A minibinder against bacterial holo-[acyl-carrier-protein] synthase

The binder covered a mostly β-strand surface of bacterial holo-[acyl-carrier-protein] synthase, where the target's N-terminal strand and strands near its C-terminus presented valines and isoleucines among serines and histidines. The 87-residue binder met it mainly with its first helix and first strand. All structures and binding changes here were computed, not observed in experiments.

Target: MDILGHGIDVIDIGRIGKLMAGSEDFLSGWFTSRELAALEARGSQSRVVGGRIAAKEAVAKALGSGFAGEVSWQDIEIPATNAGAPTVELSGGAAELARSLGITKFVVSISHSRTVAVASAIAVGSTTAIPSQRT

Starting binder: MREFTEANYEEMIRILTNIIHDRAENGAVEITMLPVQDGKIVLVAIRYYIKIGEGIYTRYIEFYRFTVDDKGRLIKEFLGVRIKIVN

A model of the two together, with the target as the first chain:
């Protein structure tokens, strides 16, 4: 399997905390209902929120799209963390784009301290090119 | 050298995330990954800055090489660092 894209993002946790305090709707712009429930069950800590936002950004960069066109924040889910590495679930435009690029999996890592959260993502898979032809 | 498996990529990205995290507490960090030799070698550059005076910074670019040995183990090699004072 090959690396087809990569991205990183660094988030200021203090800034996330201020944004959360300033708007009750802040998290709904970034997260699905499933993600919101998982974050709320863990107390919606700004460190955890920041890590998940950084992970979505890193994945979007690894896709090569950012959050433009058919790719939205909710298309990239980072499910509740367990003891293993974070996982990525794609839907909608993000899933379609990943499939078109031959991406079969994302490998993601998140690290955070009191001040910063960092996420790194690698898109892996195989390039399969099928020429588009009109006859 | 062997091709990277999914487990090798998971280990590599975990190592890189920890390095980036340690550097990011000093300021902005940038990373470049370059697969070469049909993806059997991944070259990585990590760029960051440390303030050493008013408007004066030291720019670091650290270089790493990742491979997988014949036993399937991820091998990290630090290739060196380029350092420049900027103002």
């Amino acid at each position: 399997m090959d690396i087809l894209g990569h991205g990183i993002d660094v988030i200021d946790i203090g800034r996330i905390g201020k944004l959360m305090a300033g708007s009750e709707d802040f998290l709904s712009g970034w997260f699905t209902s499933r993600e919101l429930a998982a974050l709320e069950a863990r107390g919606s800590q700004s460190r955890v929120v920041g890590g998940r936002i950084a992970a979505k950004e890193a994945v979007a960069k690894a896709l090569g799209s950012g959050f433009a066109g058919e790719v939205s924040w909710q298309d990239i889910e980072i499910p509740a963390t367990n003891a293993g590495a974070p996982t990525v679930e794609l839907s909608g435009g993000a899933a379609e784009l990943a499939r078109s690029l031959g991406i079969t999996k994302f490998v993601v890592s998140i690290s955070h301290s009191r001040t910063v959260a960092v996420a790194s993502a690698i898109a892996v898979g195989s390039t399969t090119a099928i020429p588009s032809q009109r006859t | 050298m062997r091709e990277f498996t999914e487990a090798n990529y998971e280990e590599m990205i975990r190592i890189l995330t920890n390095i980036i995290h340690d550097r990011a507490e000093n300021g902005a960090v940038e990373i470049t990954m370059l697969p070469v030799q049909d993806g059997k070698i991944v070259l990585v550059a990590i760029r960051y800055y440390i303030k050493i005076g008013e408007g004066i910074y030291t720019r670091y670019i650290e270089f790493y090489r990742f491979t997988v040995d014949d036993k399937g183990r991820l091998i990290k090699e630090f290739l060196g660092v380029r350092i420049k004072i900027v103002n």

Each mutant was made from the running best and compared with it. Every swap was in the binder.

1. The binder was modified through Glu6Asp and Tyr9Val, and its predicted affinity fell. Both sat in the first helix. Asp6 kept the salt bridge to the target's Lys105. Tyr9 had lain against the target's Met1, Ile3 and Val124 and hydrogen-bonded to the Met1 backbone, whereas Val9 met Val107 and Ile122 instead. Losing the ring and hydroxyl was the likelier cost.

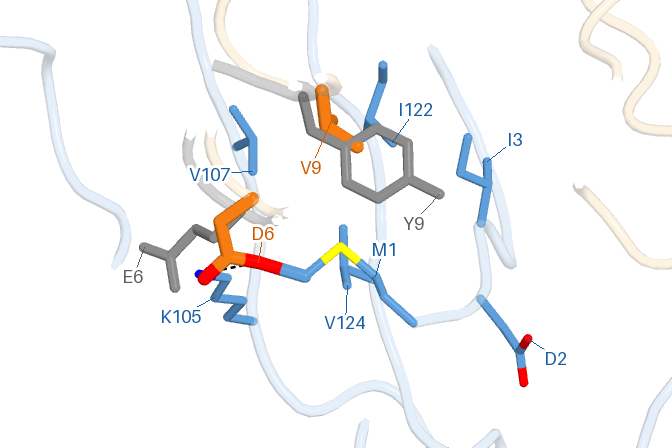
Tyr9Val and Glu6Asp near the target's Met1, Ile3 and Lys105, with old side chains gray, new ones orange and target residues blue. Each close-up shows one of several predicted models, with close polar atoms joined by dashes; the text follows the consensus of the predictions, so the two can differ.

2. Our calculations indicated that Glu3Val, Glu6Ala and Met33Gln together were roughly neutral toward complex formation. Loop position 3 made no lasting contact either way, and Ala6 gave up the salt bridge to the target's Lys105. In the first strand, Gln33 lost methionine's contact with the target's Ile122 but hydrogen-bonded to the backbone of both His6 and Ile8. Gains and losses may have cancelled.

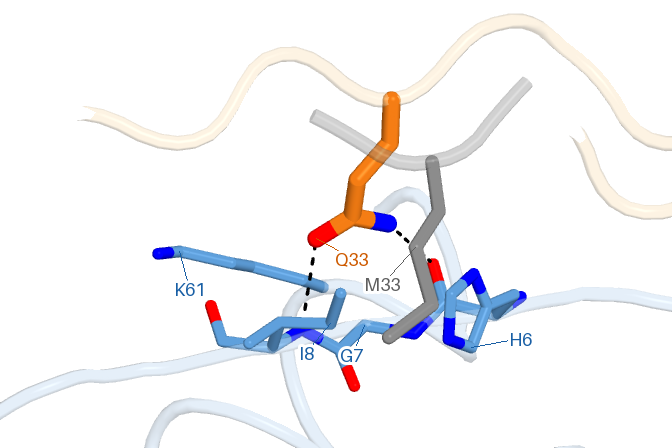
Met33Gln near the target's His6, Gly7 and Ile8, with the old binder laid onto the new pose.

3. Per the model, Glu6Met with Ile13Val probably boosted affinity. Met6 traded the salt bridge for nonpolar contact that extended to the target's Val124. Mid-helix, Val13 kept isoleucine's contacts with the target's Val107, Ser120 and Ile122 and added Ser109, perhaps because a smaller side chain let the helix settle closer. Neither swap was tested alone, and both were carried forward.

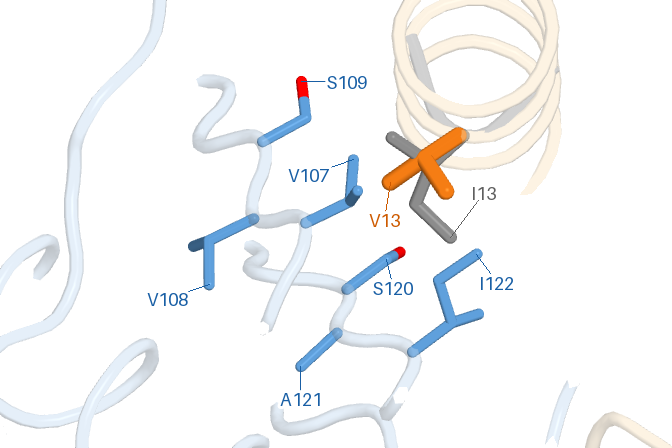
Ile13Val among the target's Val107, Ser109, Ser120 and Ile122.

4. With Val13Trp, Arg14Glu and Ile31Tyr, predicted affinity dropped sharply. The model could not place this mutant reliably, so its contacts were unknown. Arg14 had only grazed the target's Ser109, and Ile31, in a loop, had rested on its Ile8. I suspected crowding by tryptophan in the snug site that Val13 had filled.

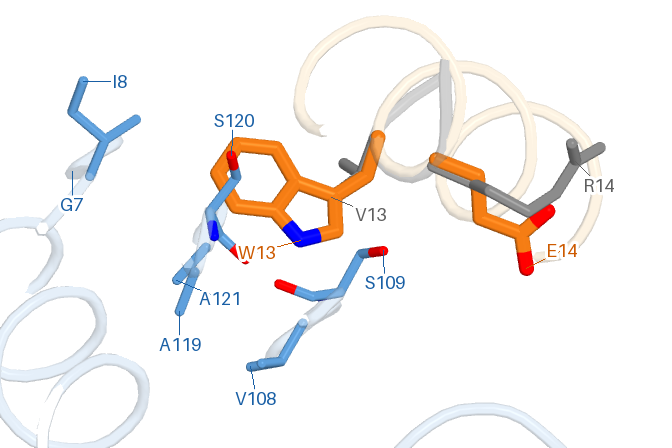
Val13Trp and Arg14Glu near the target's Val108, Ser109 and Ser120, with the mutant laid onto the earlier pose.

5. Calculations indicated that Tyr9Ser with Ala24Leu strongly disfavored the complex. Again, no trustworthy binding arrangement emerged. Serine was probably too short to replace tyrosine against the target's Ile3, Ile122 and Val124, while leucine added bulk where the helix's Ala24 had met the target's Val10. Either could have been responsible.

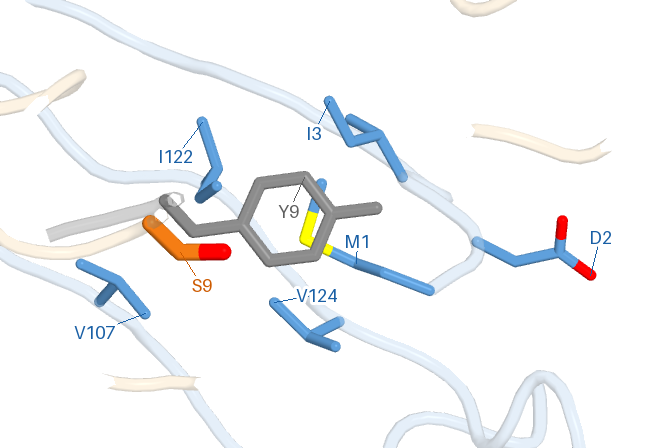
Tyr9Ser near the target's Met1, Ile3, Ile122 and Val124.

6. Per the model, Glu25Pro with Met33Gln probably lowered affinity greatly. The binder's position was left uncertain. Glu25 had hydrogen-bonded to the target's Ser113, and Met33 had engaged its His6 and Ile122. Since Gln33 had been tolerated in mutant 2, suspicion fell on proline, which lacks the backbone NH that a helix uses.

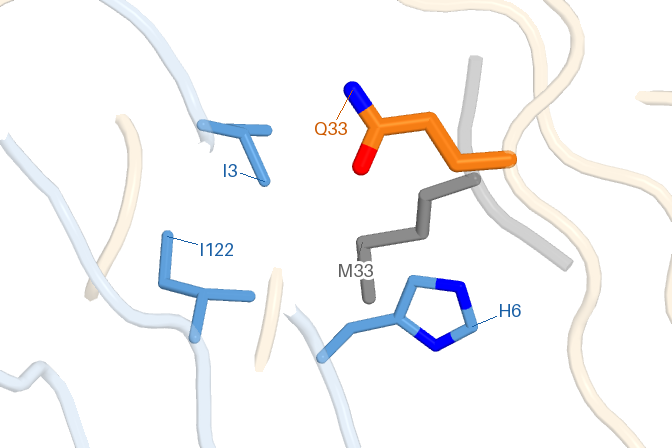
Met33Gln near the target's His6 and Ile122, with the mutant laid onto the earlier pose.

7. The lone swap Ile20Thr reduced predicted affinity. This helix position touched the target's Ile8 and Val118 both before and after, so the contacts did not explain the loss. Presumably the smaller, partly polar threonine covered those nonpolar side chains less well.

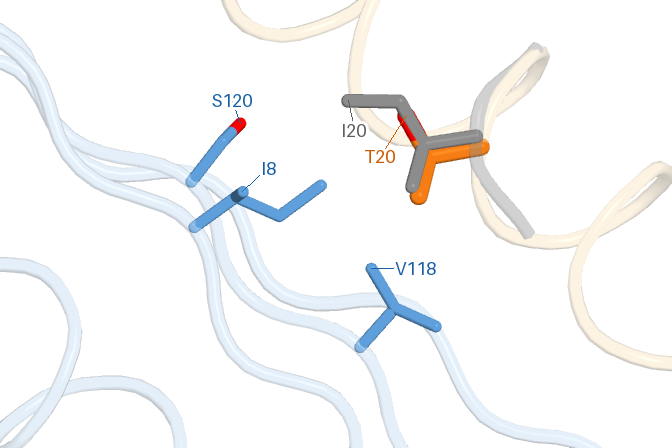
Ile20Thr beside the target's Ile8, Val118 and Ser120.

8. Our calculations indicated that Met6Glu, Met33Asn and Leu34Ser favored complex formation. Glu6 restored the salt bridge to the target's Lys105. Asn33 kept the backbone hydrogen bond to the target's His6 and met Ile8 instead of Ile122, while Ser34 brushed His6 where leucine had made no lasting contact. Further along the binder's strand, Pro35 now met the target's His6 and Gln37 bonded to its Ile3 backbone. A better-seated strand may have contributed, and all three swaps were kept.

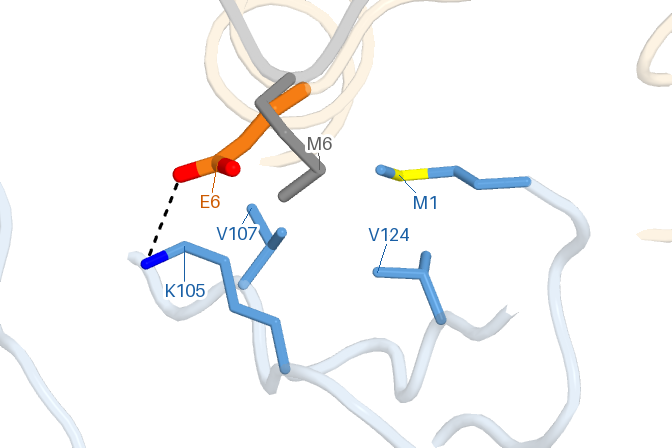
Met6Glu near the target's Met1, Lys105 and Val124.

9. Per the model, Pro35Val probably raised affinity. Valine kept proline's contacts with the target's Ile3 and His6 and added a backbone hydrogen bond to His6, while the binder's Asn33 switched to a side-chain bond with that histidine. Valine suits a β-strand and has the backbone NH that proline lacks, which plausibly explained the gain. This became the running best.

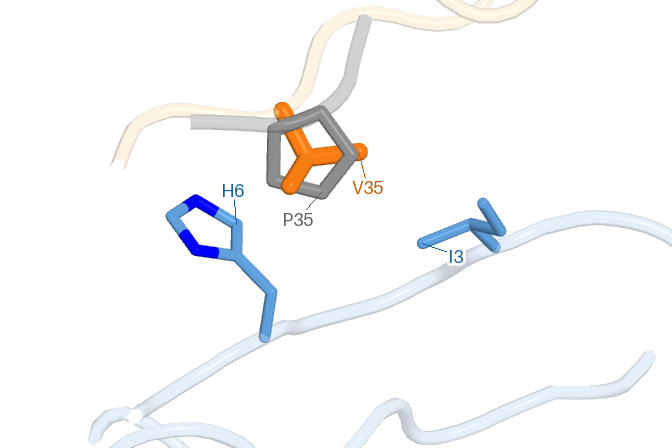
Pro35Val beside the target's Ile3 and His6.

10. The binder was altered through Ile20Trp and Glu25Asp, and its predicted affinity fell steeply. Trp20 still met the target's Ile8 and Val118 and also reached Val10. Asp25 kept the hydrogen bond to the target's Ser113, but both it and the binder's His21 lost contact with Val116. The large ring may have nudged this end of the helix away, though the shorter acid could also have mattered.

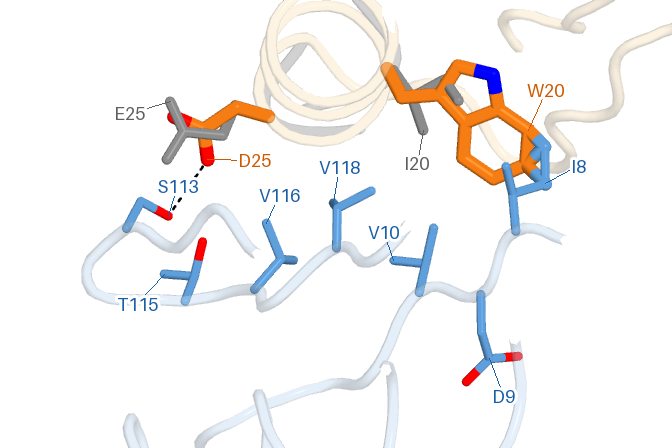
Ile20Trp and Glu25Asp near the target's Ile8, Val10, Ser113, Val116 and Val118.

11. Calculations indicated that Ser34Asp was about neutral for binding. Aspartate hydrogen-bonded to the target's His6, which serine had only skimmed. The bond perhaps just repaid the cost of taking water away from a carboxylate, and Ser34 stayed.

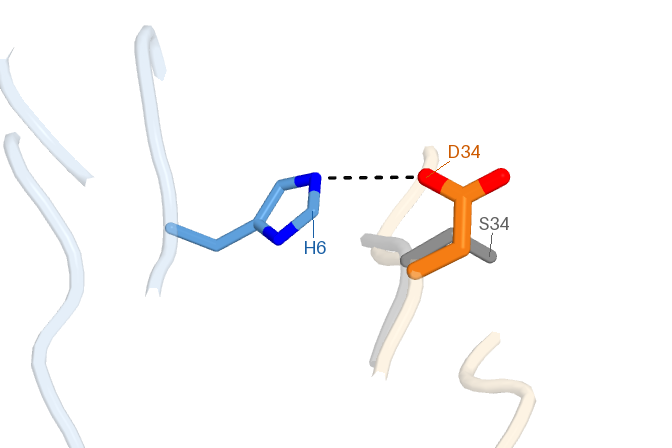
Ser34Asp beside the target's His6.

12. Per the model, Arg14Thr, Leu16Gln and Glu25Asp probably cut affinity severely. Position 14 remained at the fringe of the target's Ser109. Gln16 hydrogen-bonded to the target's His6 and Ser120, where leucine had made little contact, but Asp25 lost the Ser113 bond and the Val116 contact. The binder's Glu3 also came near the target's like-charged Asp2. The new bonds apparently could not offset these changes and the burial of a polar group.

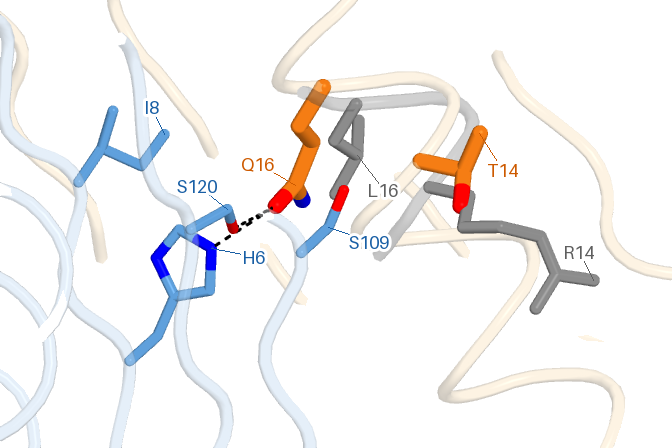
Leu16Gln and Arg14Thr near the target's His6, Ile8, Ser109 and Ser120.

13. With Thr5Trp and Ile20Phe, predicted affinity declined heavily. Loop position 5 stayed clear of the target. Phe20 left the target's Ile8 and Val118 for Val10, the binder shifted, and its Thr17 lost a hydrogen bond to the target's Ser120. As with tryptophan, a ring seemed to fit poorly at position 20.

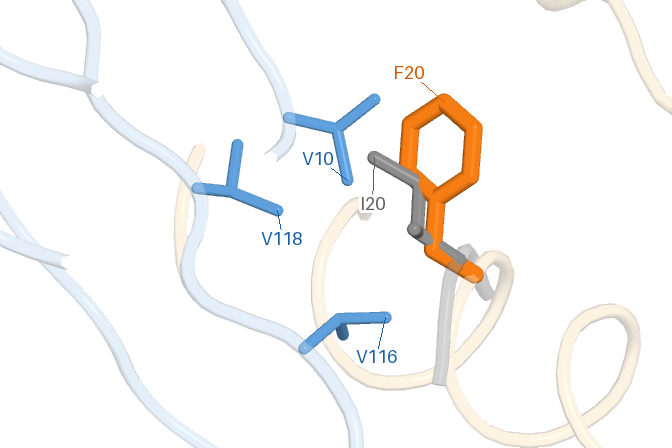
Ile20Phe near the target's Val10, Val116 and Val118, with the old binder laid onto the new pose.

14. Our calculations indicated that Ile31Val with Val35Ala strongly disfavored binding. Val31 retained isoleucine's contacts with the target's Ile8 and Val10. Ala35 kept the backbone bond to the target's His6 but no longer reached Ile3, suggesting that position 35 needed its nonpolar branches as well as its backbone.

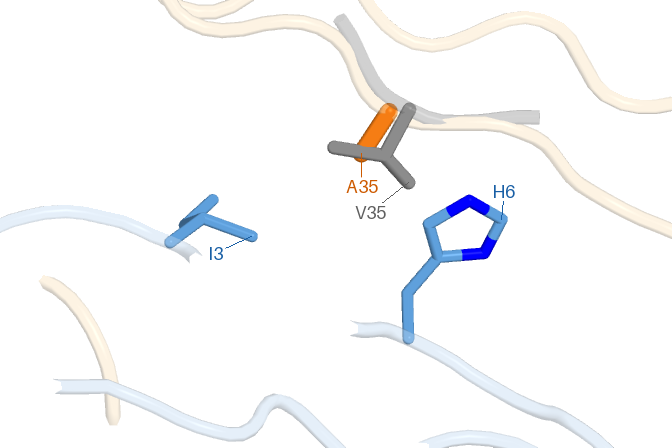
Val35Ala beside the target's Ile3 and His6.

15. Per the model, Tyr9Ala with Val35Pro probably weakened binding a great deal. Ala9 lost the hydrogen bond to the target's Met1 and made only glancing contacts. Pro35 still touched the target's His6 but lost Ile3 and the backbone bond. This reversed the gain of mutant 9, and neither position now covered the target's Ile3.

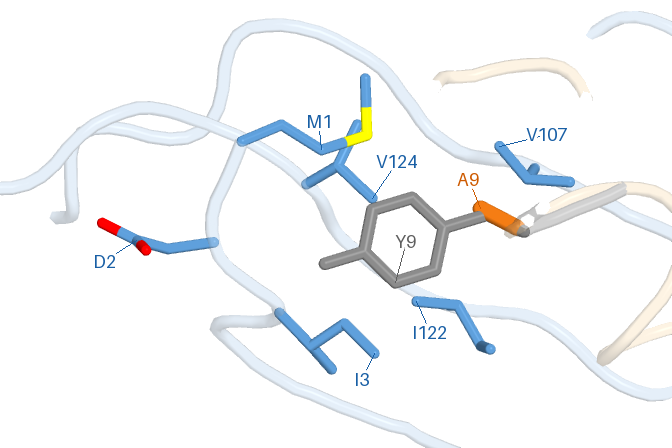
Tyr9Ala near the target's Met1, Ile3, Val107 and Ile122.

16. The single swap Val35Ser brought a large fall in predicted affinity. Serine held neither the target's Ile3 nor its His6, and the binder's Asn33 also lost its bond to His6. A small polar residue apparently could not keep this stretch of strand seated.

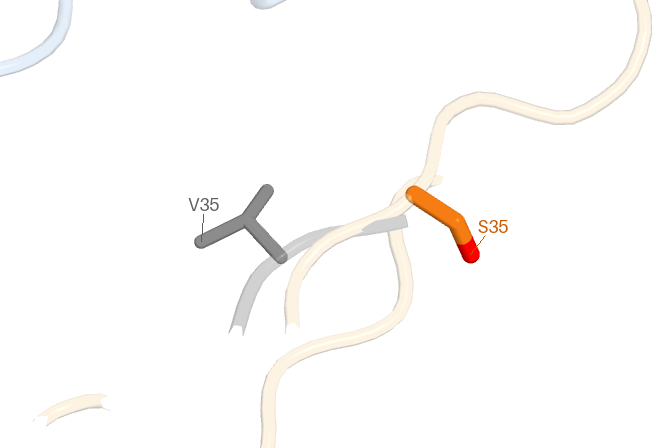
Val35Ser, with the old binder laid onto the new pose and no target residue close enough to be drawn.

17. Calculations indicated that Tyr9Trp, Leu16Ile and Ser34Pro greatly disfavored the complex. Trp9 kept the target's Ile3 and Ile122 but lost Val124 and the Met1 bond, so aromatic bulk alone seemed a poor substitute for tyrosine. Ile16, like leucine, only grazed the target's Ser120. Pro34 gained contact with the target's Ile3 and His6, but the binder's Val35 lost Ile3, perhaps because proline distorted the strand.

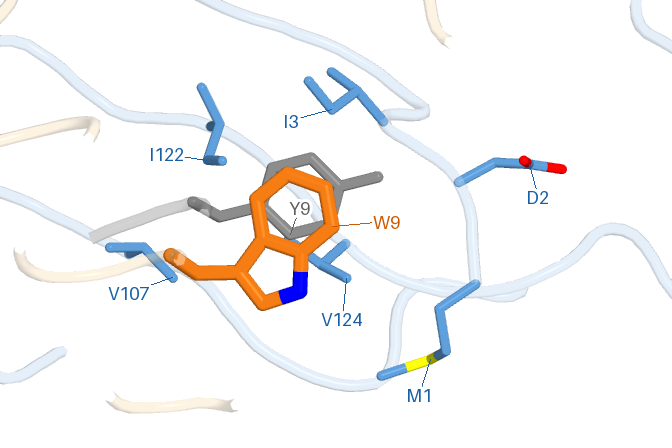
Tyr9Trp near the target's Met1, Ile3, Ile122 and Val124.

18. Per the model, Arg14Thr, Thr17His and Gln37Tyr probably lowered affinity drastically. Thr14 lost arginine's slight contact, and Tyr37 bonded to the target's backbone at Met1 instead of Ile3. His17 kept threonine's contacts and added hydrogen bonds to the target's Ser111, yet the binder's Val13 lost the target's Val108, Ser109 and Ser120. The larger histidine may have propped the helix off the sheet.

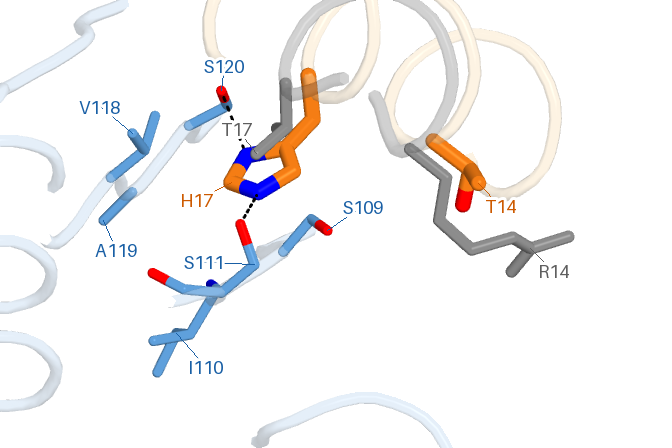
Thr17His and Arg14Thr near the target's Ser109, Ser111, Val118 and Ser120.

19. The binder was modified through Glu25Leu, Asn33Met and Leu43Asn, and its predicted affinity rose. Leu25 gave up the hydrogen bond to the target's Ser113 but stayed against Val116, a natural partner for a nonpolar side chain. Met33 kept contact with the target's Ile8 and bonded to His6 through the backbone again. Position 43, in the second strand, made no lasting contact either way. No swap could be credited alone, and all three were kept.

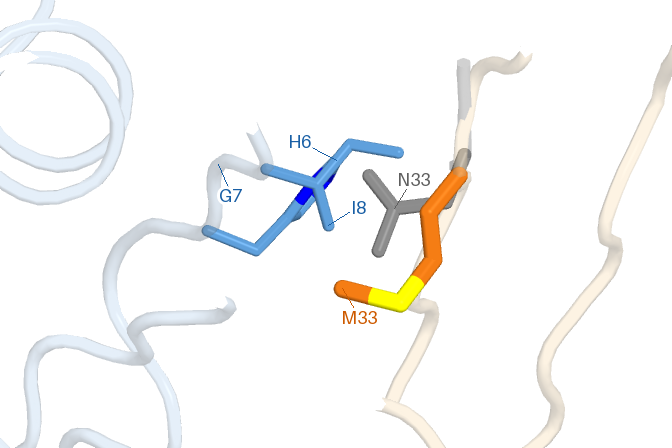
Asn33Met beside the target's His6, Gly7 and Ile8.

Mutant 19 was the overall best, predicted to bind far better than the start and with a confidently modelled interface. Its net changes were Ile13Val, Glu25Leu, Leu34Ser, Pro35Val and Leu43Asn.

Final binder: MREFTEANYEEMVRILTNIIHDRALNGAVEITMSVVQDGKIVNVAIRYYIKIGEGIYTRYIEFYRFTVDDKGRLIKEFLGVRIKIVN

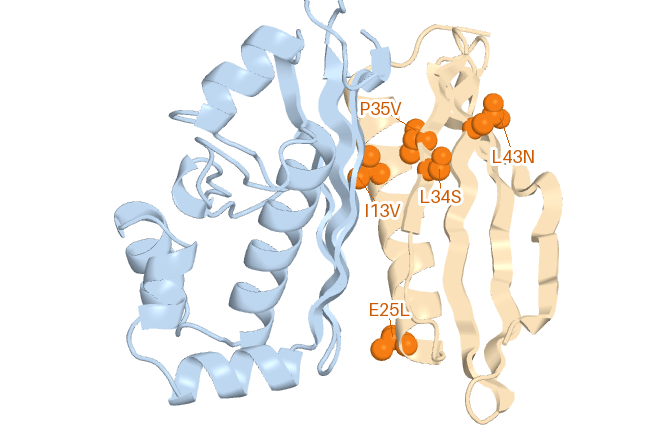
The whole final complex, with the target pale blue, the binder pale orange and side chains differing from the start as orange spheres.

The predictions favored a helix lying close against the target's sheet. At one end, the binder's Tyr9 covered the target's Ile3, Ile122 and Val124 and bonded to Met1, while Glu6 paired with Lys105, although that salt bridge appeared dispensable. The middle suited compact, branched side chains: Val13 over the target's Val107 and Ile122, Thr17 bonding to its Ser120, and Ile20 against its Ile8 and Val118. At the far end, the binder's His21, never varied, bonded to the target's Ser111 and Ser113, and Leu25 covered its Val116.

Along the binder's strand, the predictions favored backbone hydrogen bonds from positions 33 and 35 to the target's His6, with Gln37 bonding to its Ile3 backbone. Position 33 accepted several side chains, whereas 35 did best with valine, which also covered the target's Ile3.

The predictions argued against threonine at 20 and serine or proline at 35, each compared in isolation. With less certainty, because swaps came together, they also argued against replacing Tyr9, rings at 13, 17 or 20, alanine at 35, aspartate at 25, and proline at 25 or 34. Extra hydrogen bonds did not reliably improve predicted affinity, and close nonpolar fit seemed the better guide.